The target is Proteinase inhibitor I42 chagasin domain-containing protein from Streptosporangiales, possibly a single domain of it.

Target sequence: MKYRTGIAALALASAGLVAGCGPESAVSDYGKVVAGGINRTSEVRVTPGQRFSLAVEENASVGDSWRMGALPDPKVASFISAEYESESSDPEVTGGGGVRYFVFNAKQRGTAVVTVTNCWRCGADRVPADQQSRNSSGDATFRITVE

Starting binder sequence: NEAAEKILDKIKEKFGDEPNLYVFWADDEEEAKEMKKGAKKYAEELKEEGNPALLVLVYPAGNIKDEDDLDEFLDKIEEALKALQ

Computed backbone of the complex, before any changes:
Amino acid sequence: MKYRTGIAALALASAGLVAGCGPESAVSDYGKVVAGGINRTSEVRVTPGQRFSLAVEENASVGDSWRMGALPDPKVASFISAEYESESSDPEVTGGGGVRYFVFNAKQRGTAVVTVTNCWRCGADRVPADQQSRNSSGDATFRITVE
Amino acid sequence: NEAAEKILDKIKEKFGDEPNLYVFWADDEEEAKEMKKGAKKYAEELKEEGNPALLVLVYPAGNIKDEDDLDEFLDKIEEALKALQ
């Protein structure tokens, strides 16, 4: 104990109003990209220290809204950010789709399961509004092995 | 890294069921800087959806040198979670 360094920082979510722009990407590198989708289980095989991303197609203009469930054990895979890349880089194109990325760094050998959920045409409370919303909402599953 | 694993284990032991607590682990300052930016961005998105969150990043900073420092840190997390609600 007395010969070990302590490691910690505390970050709080703060009320920041960001006028004008969407958030910048926090990362420039998505690493190994593994695609998933509703009712699919995708295998992710990575090594300690490797960056990887879980990718799902998302078109918000038609109602897609993907969110990650519980974070995995950070000792296996540590989350970095959720990023979005639109299919069109032309700012005059609206309503197009894109890809949602959940970016991680692999840490120690082990396994984890990450579930991301599309809540299609749900309100801000993420409760399906009707039967069509329930039928079109669902989970994508990623089985992560760090080896 | 042994210290980081102990800190992560204690956080999970005490707060493992908290739906509004997000825990990150960085090995160095460059990774920590990236994770801080990503965590802030994600926390703001969650807050806009009505799910404000507390983000805890474990990285080499030297703030926790013994078990008293760790206990104090865990108390700060608990107080911050109460303030979040």

All structures and binding effects described here are computed predictions, not laboratory measurements.

## Design 1: positions 35 and 76

Changing binder methionine 35 to threonine and lysine 76 to tryptophan is predicted to make the binder more potent. In helix 2, the shorter Thr35 gives up packing against target Ser78 and Ile80. In helix 3, Trp76 rests on target Ala11, whereas lysine had no lasting partner. This new hydrophobic contact may explain the gain, though neither substitution is tested alone. Both enter the parent sequence, the base for subsequent designs.

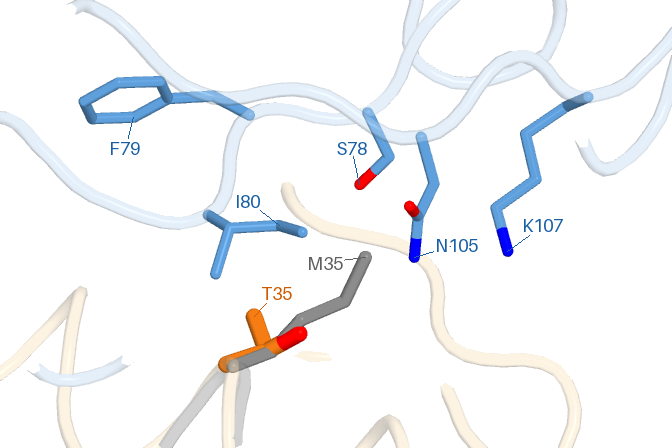
Methionine 35 (old, gray) to threonine (new, orange), beside target Ser78, Phe79 and Ile80 (blue). Here and below, any dashes link polar atoms that lie close in one sampled model; the text goes by what most predictions agree on, which may be fewer bonds.

## Design 2: positions 34 and 54

The change of glutamate 34 to aspartate and leucine 54 to asparagine seems to hurt predicted binding badly. Asp34 in helix 2 keeps the salt bridge to target Arg51, while Asn54 in strand 2 loses leucine's packing on target Ala13. Losing that hydrophobic side chain is the likelier cause, and both substitutions are dropped.

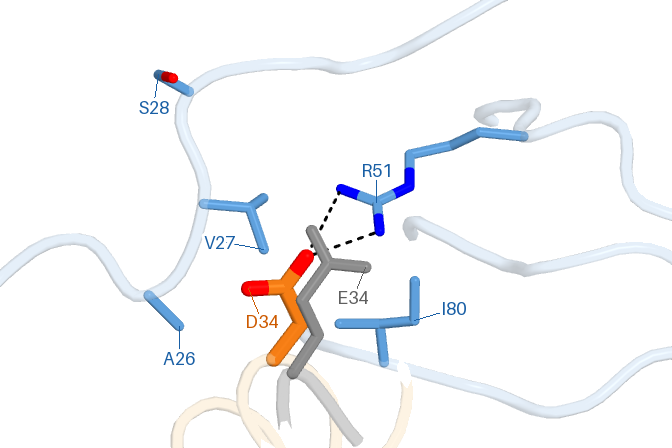
Glutamate 34 to aspartate, near target Val27 and Arg51.

## Design 3: positions 4, 8 and 66

Relative to the parent sequence, alanine 4 to phenylalanine, leucine 8 to tryptophan and aspartate 66 to tyrosine are predicted to strongly disfavor complex formation. Both new helix 1 rings lie against target Pro74 and Lys75, and loop residue Tyr66 meets target Ile7. However, binder Lys12 loses its salt bridge to target Asp73, and backbone hydrogen bonds to target Ile7 disappear. The added bulk may displace these polar contacts, and none of it is kept.

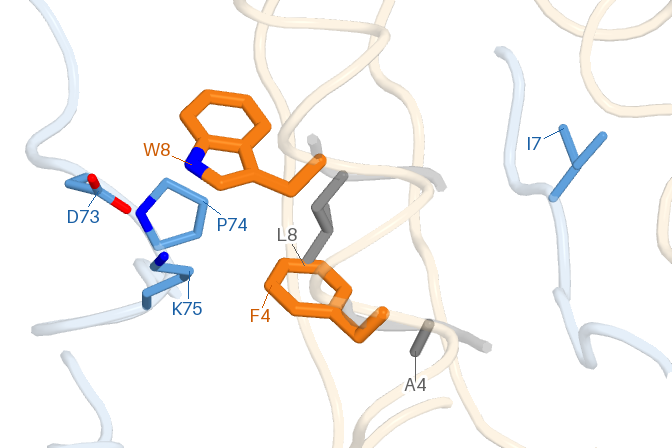
Leucine 8 to tryptophan and alanine 4 to phenylalanine, near target Asp73, Pro74 and Lys75.

## Design 4: positions 24, 34 and 55

The computed verdict on phenylalanine 24 to histidine, glutamate 34 to isoleucine and leucine 55 to valine is roughly unchanged binding. His24 in strand 1 leaves target Leu71 but stays on target Phe79, adding a hydrogen bond to its backbone. Ile34 cannot pair with target Arg51, and Val55 in strand 2 loses its hold on target Leu12. Gains and losses may cancel, and the parent sequence stands.

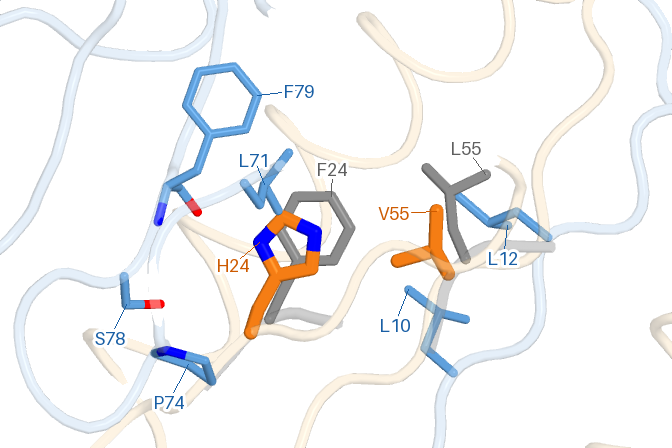
Phenylalanine 24 to histidine and leucine 55 to valine, with target Phe79 and Leu12.

## Design 5: positions 6 and 25

Lysine 6 to glutamate with tryptophan 25 to aspartate is expected to render the binder less potent. The loop tryptophan spans target Pro74, Lys75, Lys107 and Gln108, and aspartate trades that packing for a salt bridge to Lys107. Glu6 in helix 1 pairs with target Lys2, yet the new charges apparently cannot replace the broad ring. Neither is retained.

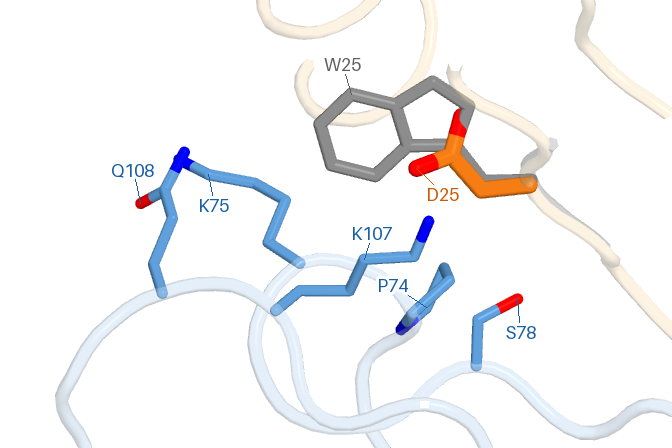
Tryptophan 25 to aspartate, among target Pro74, Lys75, Lys107 and Gln108.

## Design 6: positions 37 and 62

Changing lysine 37 to methionine and glycine 62 to valine seems to do little to modelled binding. Met37 in helix 2 replaces a salt bridge to target Glu24 with packing, and loop residue Val62 loses only glancing contacts around target Ile7. That salt bridge may be dispensable. The parent sequence stays.

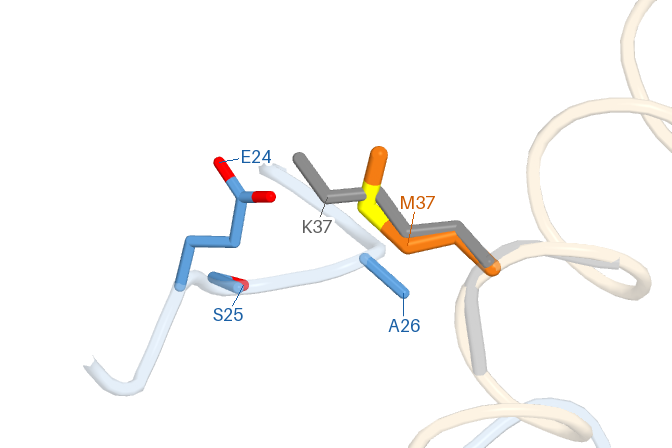
Lysine 37 to methionine, beside target Glu24, Ser25 and Ala26.

## Design 7: positions 25, 60 and 64

Tryptophan 25 to aspartate, proline 60 to glycine and isoleucine 64 to phenylalanine, all in loops, strongly disfavor the modelled complex. Asp25 again forfeits the ring's packing. Phe64 lies against target Ile7, but binder positions 63 and 64 lose their backbone hydrogen bonds to it. Glycine may also loosen this loop. All three are discarded.

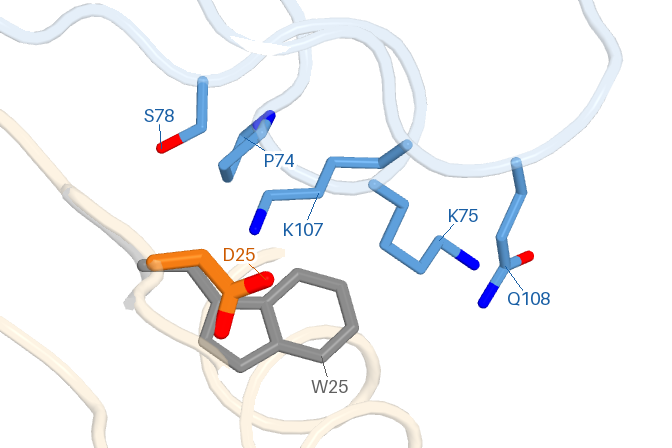
Tryptophan 25 to aspartate, with target Pro74, Ser78 and Lys107.

## Design 8: positions 26, 57 and 61

The predicted verdict on alanine 26 to proline, leucine 57 to glutamine and alanine 61 to valine is improved binding. Pro26 only grazes target Ser78 and Lys107, Gln57 preserves the strand 2 backbone bond to target Leu10, and loop residue Val61 loses one to target Gly6. Binder Asp27 and Glu31 gain contacts with target Asn105, although Glu31 releases target Lys107. Proline might stiffen the loop carrying Trp25, but the contacts offer no clear explanation. All three join the parent sequence.

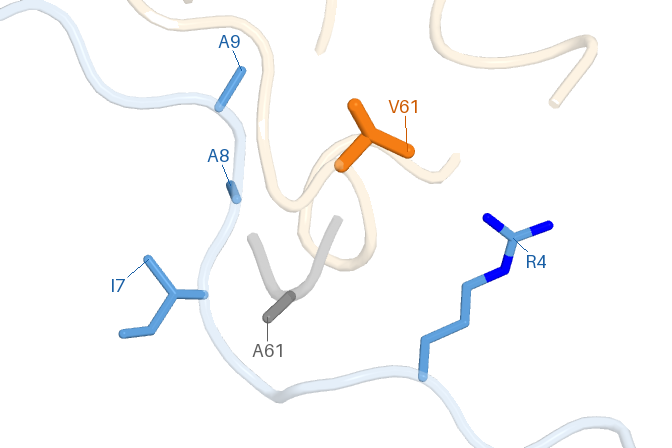
Alanine 61 to valine near target Ile7 and Ala8, with the old binder overlaid on the new pose.

## Design 9: positions 42 and 47

Tyrosine 42 to phenylalanine and lysine 47 to leucine, both in helix 2, leave the binder less potent in the prediction. Tyr42 touches target Arg67, Met68, Phe79, Ala82 and Phe102 and hydrogen bonds to the Met68 backbone. Phenylalanine keeps only the Phe79 contact, suggesting that the hydroxyl seats the ring. Leu47 gains packing on target Ser14, but the pair is set aside.

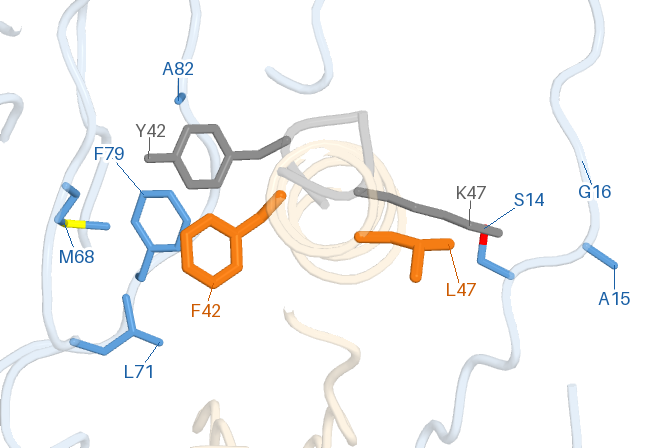
Tyrosine 42 to phenylalanine and lysine 47 to leucine, with target Met68, Phe79 and Ser14.

## Design 10: positions 5, 8 and 23

Changing glutamate 5 to glutamine, leucine 8 to tyrosine and valine 23 to arginine seems to hurt computed binding severely. The original residues, in helix 1 and strand 1, cover target Pro74 and Lys75, with Glu5 hydrogen bonded to target Gln108. Their replacements merely brush the surface and are not kept. Compact nonpolar side chains probably suit the target proline better.

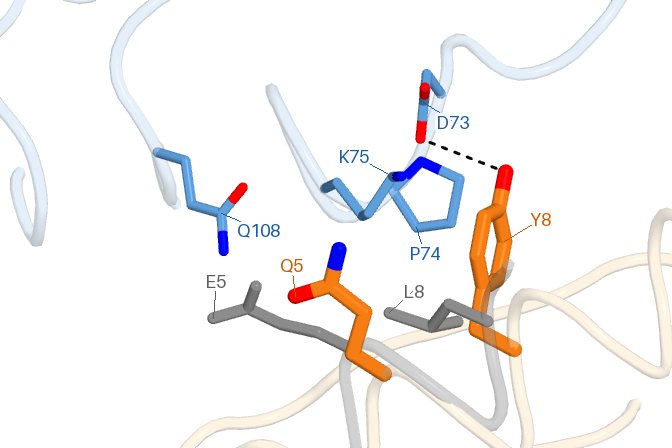
Glutamate 5 to glutamine and leucine 8 to tyrosine, near target Pro74, Lys75 and Gln108.

## Design 11: positions 25, 35 and 60

Relative to the parent sequence, tryptophan 25 to aspartate, threonine 35 to isoleucine and proline 60 to glycine are expected to disfavor the complex heavily. Ile35 still meets target Ile80, but Asp25 disengages and Gly60 loses the backbone bond to target Ala9. The binder shifts, breaking helix 1 contacts with target Lys75, and the design is dropped. Every Asp25 design fares worse, which implicates the missing tryptophan without isolating it.

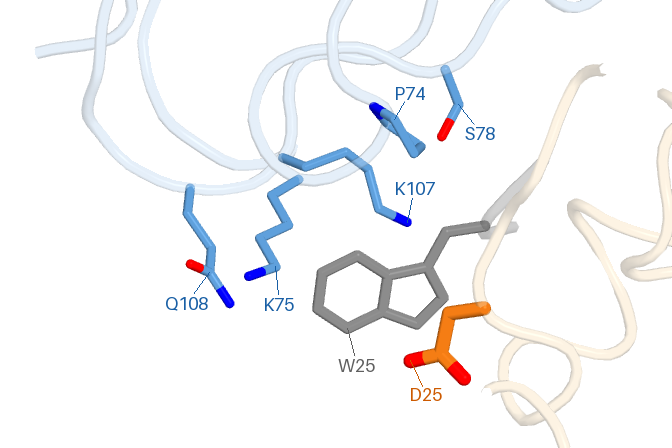
Tryptophan 25 to aspartate, shown with target Lys75, Lys107 and Gln108.

## Design 12: positions 36 and 48

The verdict on lysine 36 to leucine and glutamate 48 to valine, both in helix 2, is greatly reduced predicted binding. Lysine's long side chain reaches target Leu12, whereas leucine does not, and position 48 has no stable partner either way. So small a contact change hardly explains the size of the decline. Neither substitution is adopted.

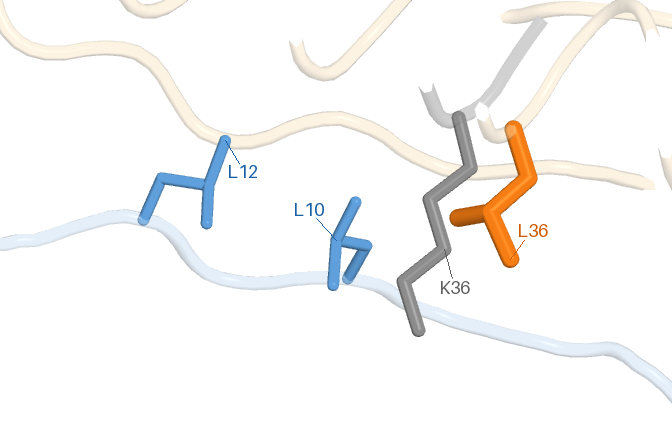
Lysine 36 to leucine, with target Leu10 and Leu12.

## Design 13: positions 5, 27 and 31

Glutamate 5 to methionine, aspartate 27 to tryptophan and glutamate 31 to aspartate are predicted to render the binder far less potent. In the parent sequence, Glu5 bonds to target Gln108, loop residue Asp27 to target Asn105 and Lys107, and Glu31 in helix 2 to Asn105. Disrupting this polar network may be responsible, but the variant cannot be placed reliably, so its contacts are unknown. It is discarded.

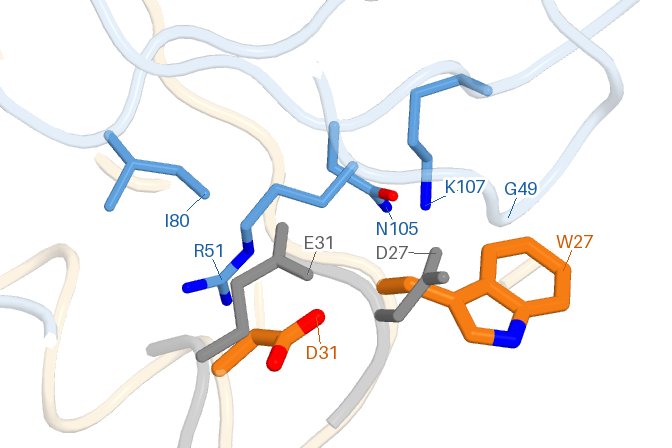
Glutamate 31 to aspartate and aspartate 27 to tryptophan, overlaid on the parent pose near target Asn105 and Lys107.

## Design 14: positions 39 and 64

The change of alanine 39 to glutamate and isoleucine 64 to phenylalanine seems to hurt modelled binding. Glu39 in helix 2 loses alanine's backbone bond to target Ile80, Phe64 finds no lasting partner, and the binder moves. A long, charged side chain may not fit where the backbones approach so closely. The parent sequence stands.

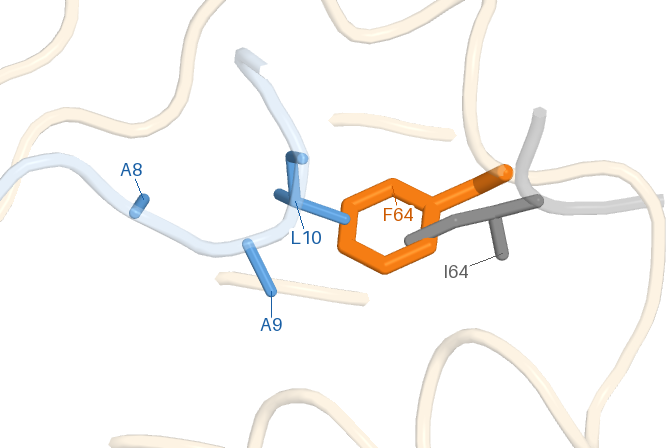
Isoleucine 64 to phenylalanine, with target Ala8, Ala9 and Leu10.

## Design 15: positions 48, 54 and 56

Glutamate 48 to tyrosine, leucine 54 to aspartate and valine 56 to isoleucine are computed to strongly disfavor complex formation. These positions have little target contact before or after, yet the binder shifts and helix 1 loses contacts with target Lys75 and Gln108. As in design 2, a polar residue replaces Leu54, which may unsettle strand 2 within the binder's fold. Nothing is carried forward.

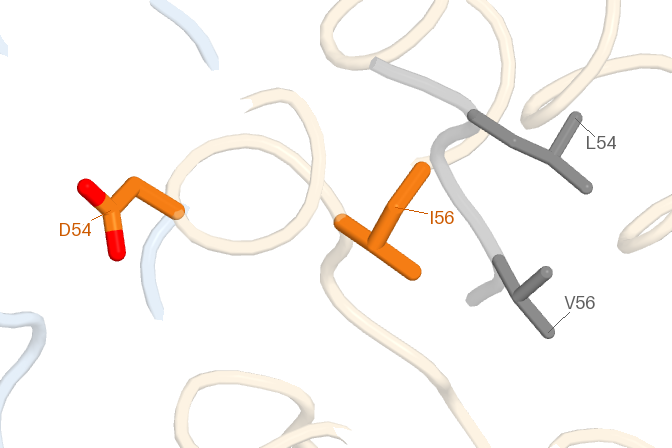
Leucine 54 to aspartate and valine 56 to isoleucine, with the old binder overlaid on the new pose and no target residue near enough to draw.

## Design 16: positions 31 and 48

The predicted verdict on glutamate 31 to aspartate and glutamate 48 to asparagine is essentially unchanged binding. Asp31 gives up packing on target Ile80 but keeps the hydrogen bond to target Asn105 and pairs with target Arg51. Asn48 remains without a partner. Either acid seems acceptable at position 31, which points to the other substitutions in design 13. The parent sequence is retained.

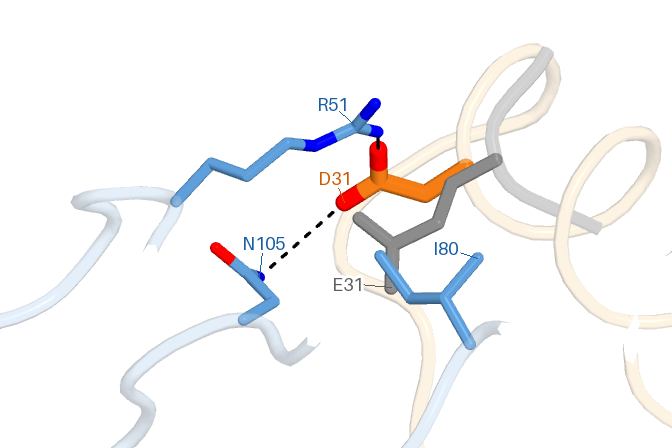
Glutamate 31 to aspartate, beside target Arg51, Ile80 and Asn105.

## Design 17: positions 31 and 34

Glutamate 31 to lysine with glutamate 34 to tyrosine is expected to make the binder much less potent. The original acids engage target Asn105 and Arg51, respectively, while the variant has no trustworthy placement and is dropped. Since design 4 tolerates losing Glu34, a positive charge near target Arg51 and Lys107 is a plausible cause, though tyrosine's bulk may contribute.

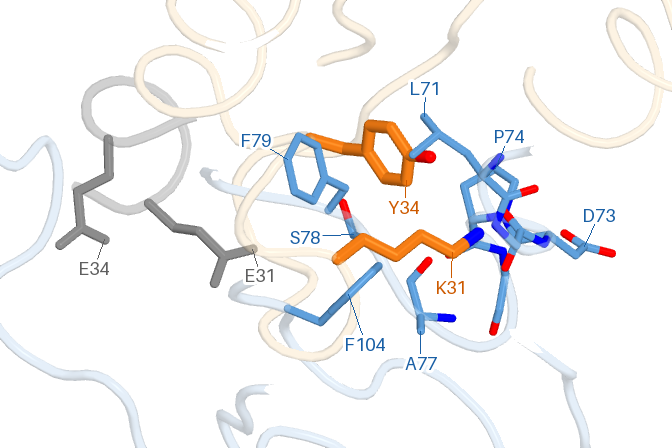
Glutamate 34 to tyrosine and glutamate 31 to lysine, overlaid on the parent pose, with target Pro74, Ser78 and Phe79.

## What the predictions favor

Design 8 is the best overall, with far better predicted binding than the start. It carries Pro26, Thr35, Gln57, Val61 and Trp76.

Final binder sequence: NEAAEKILDKIKEKFGDEPNLYVFWPDDEEEAKETKKGAKKYAEELKEEGNPALLVQVYPVGNIKDEDDLDEFLDWIEEALKALQ

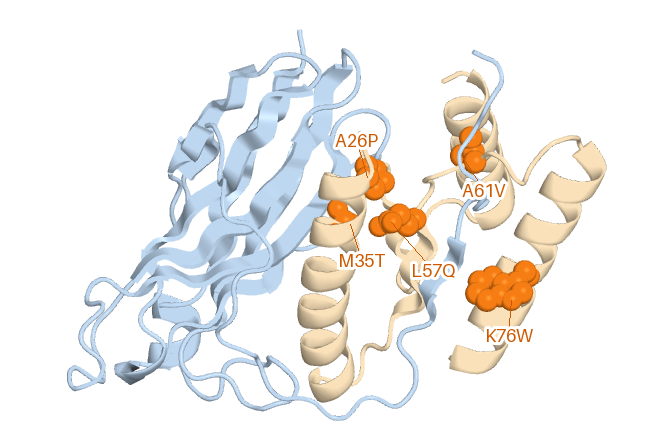
The final complex, with the target pale blue, the binder pale orange and substituted side chains as orange spheres.

The predictions favor two aromatic anchors on the binder: Trp25 across target Pro74, Lys75, Lys107 and Gln108, and Tyr42 against target Met68 and Phe79. They favor compact hydrophobic Leu8 and Val23 on target Pro74, flanked by Glu5, Asp9 and Lys12 engaging target Gln108, Lys75 and Asp73, respectively. Acids at binder positions 27 and 31 suit the patch around target Asn105 and Lys107. Along target Ala9 to Leu12, the preferred arrangement combines backbone bonds from binder positions 55, 57 and 60 with packing from Lys36, Phe73 and Trp76.

The salt bridges from binder positions 34 and 37 appear replaceable. The predictions argue against extra aromatic bulk in helix 1, aspartate at 25, lysine at 31, glutamate at 39, loss of the hydroxyl at 42, polar residues at 54 and glycine at 60, though each warning is inferred from substitutions made in combination.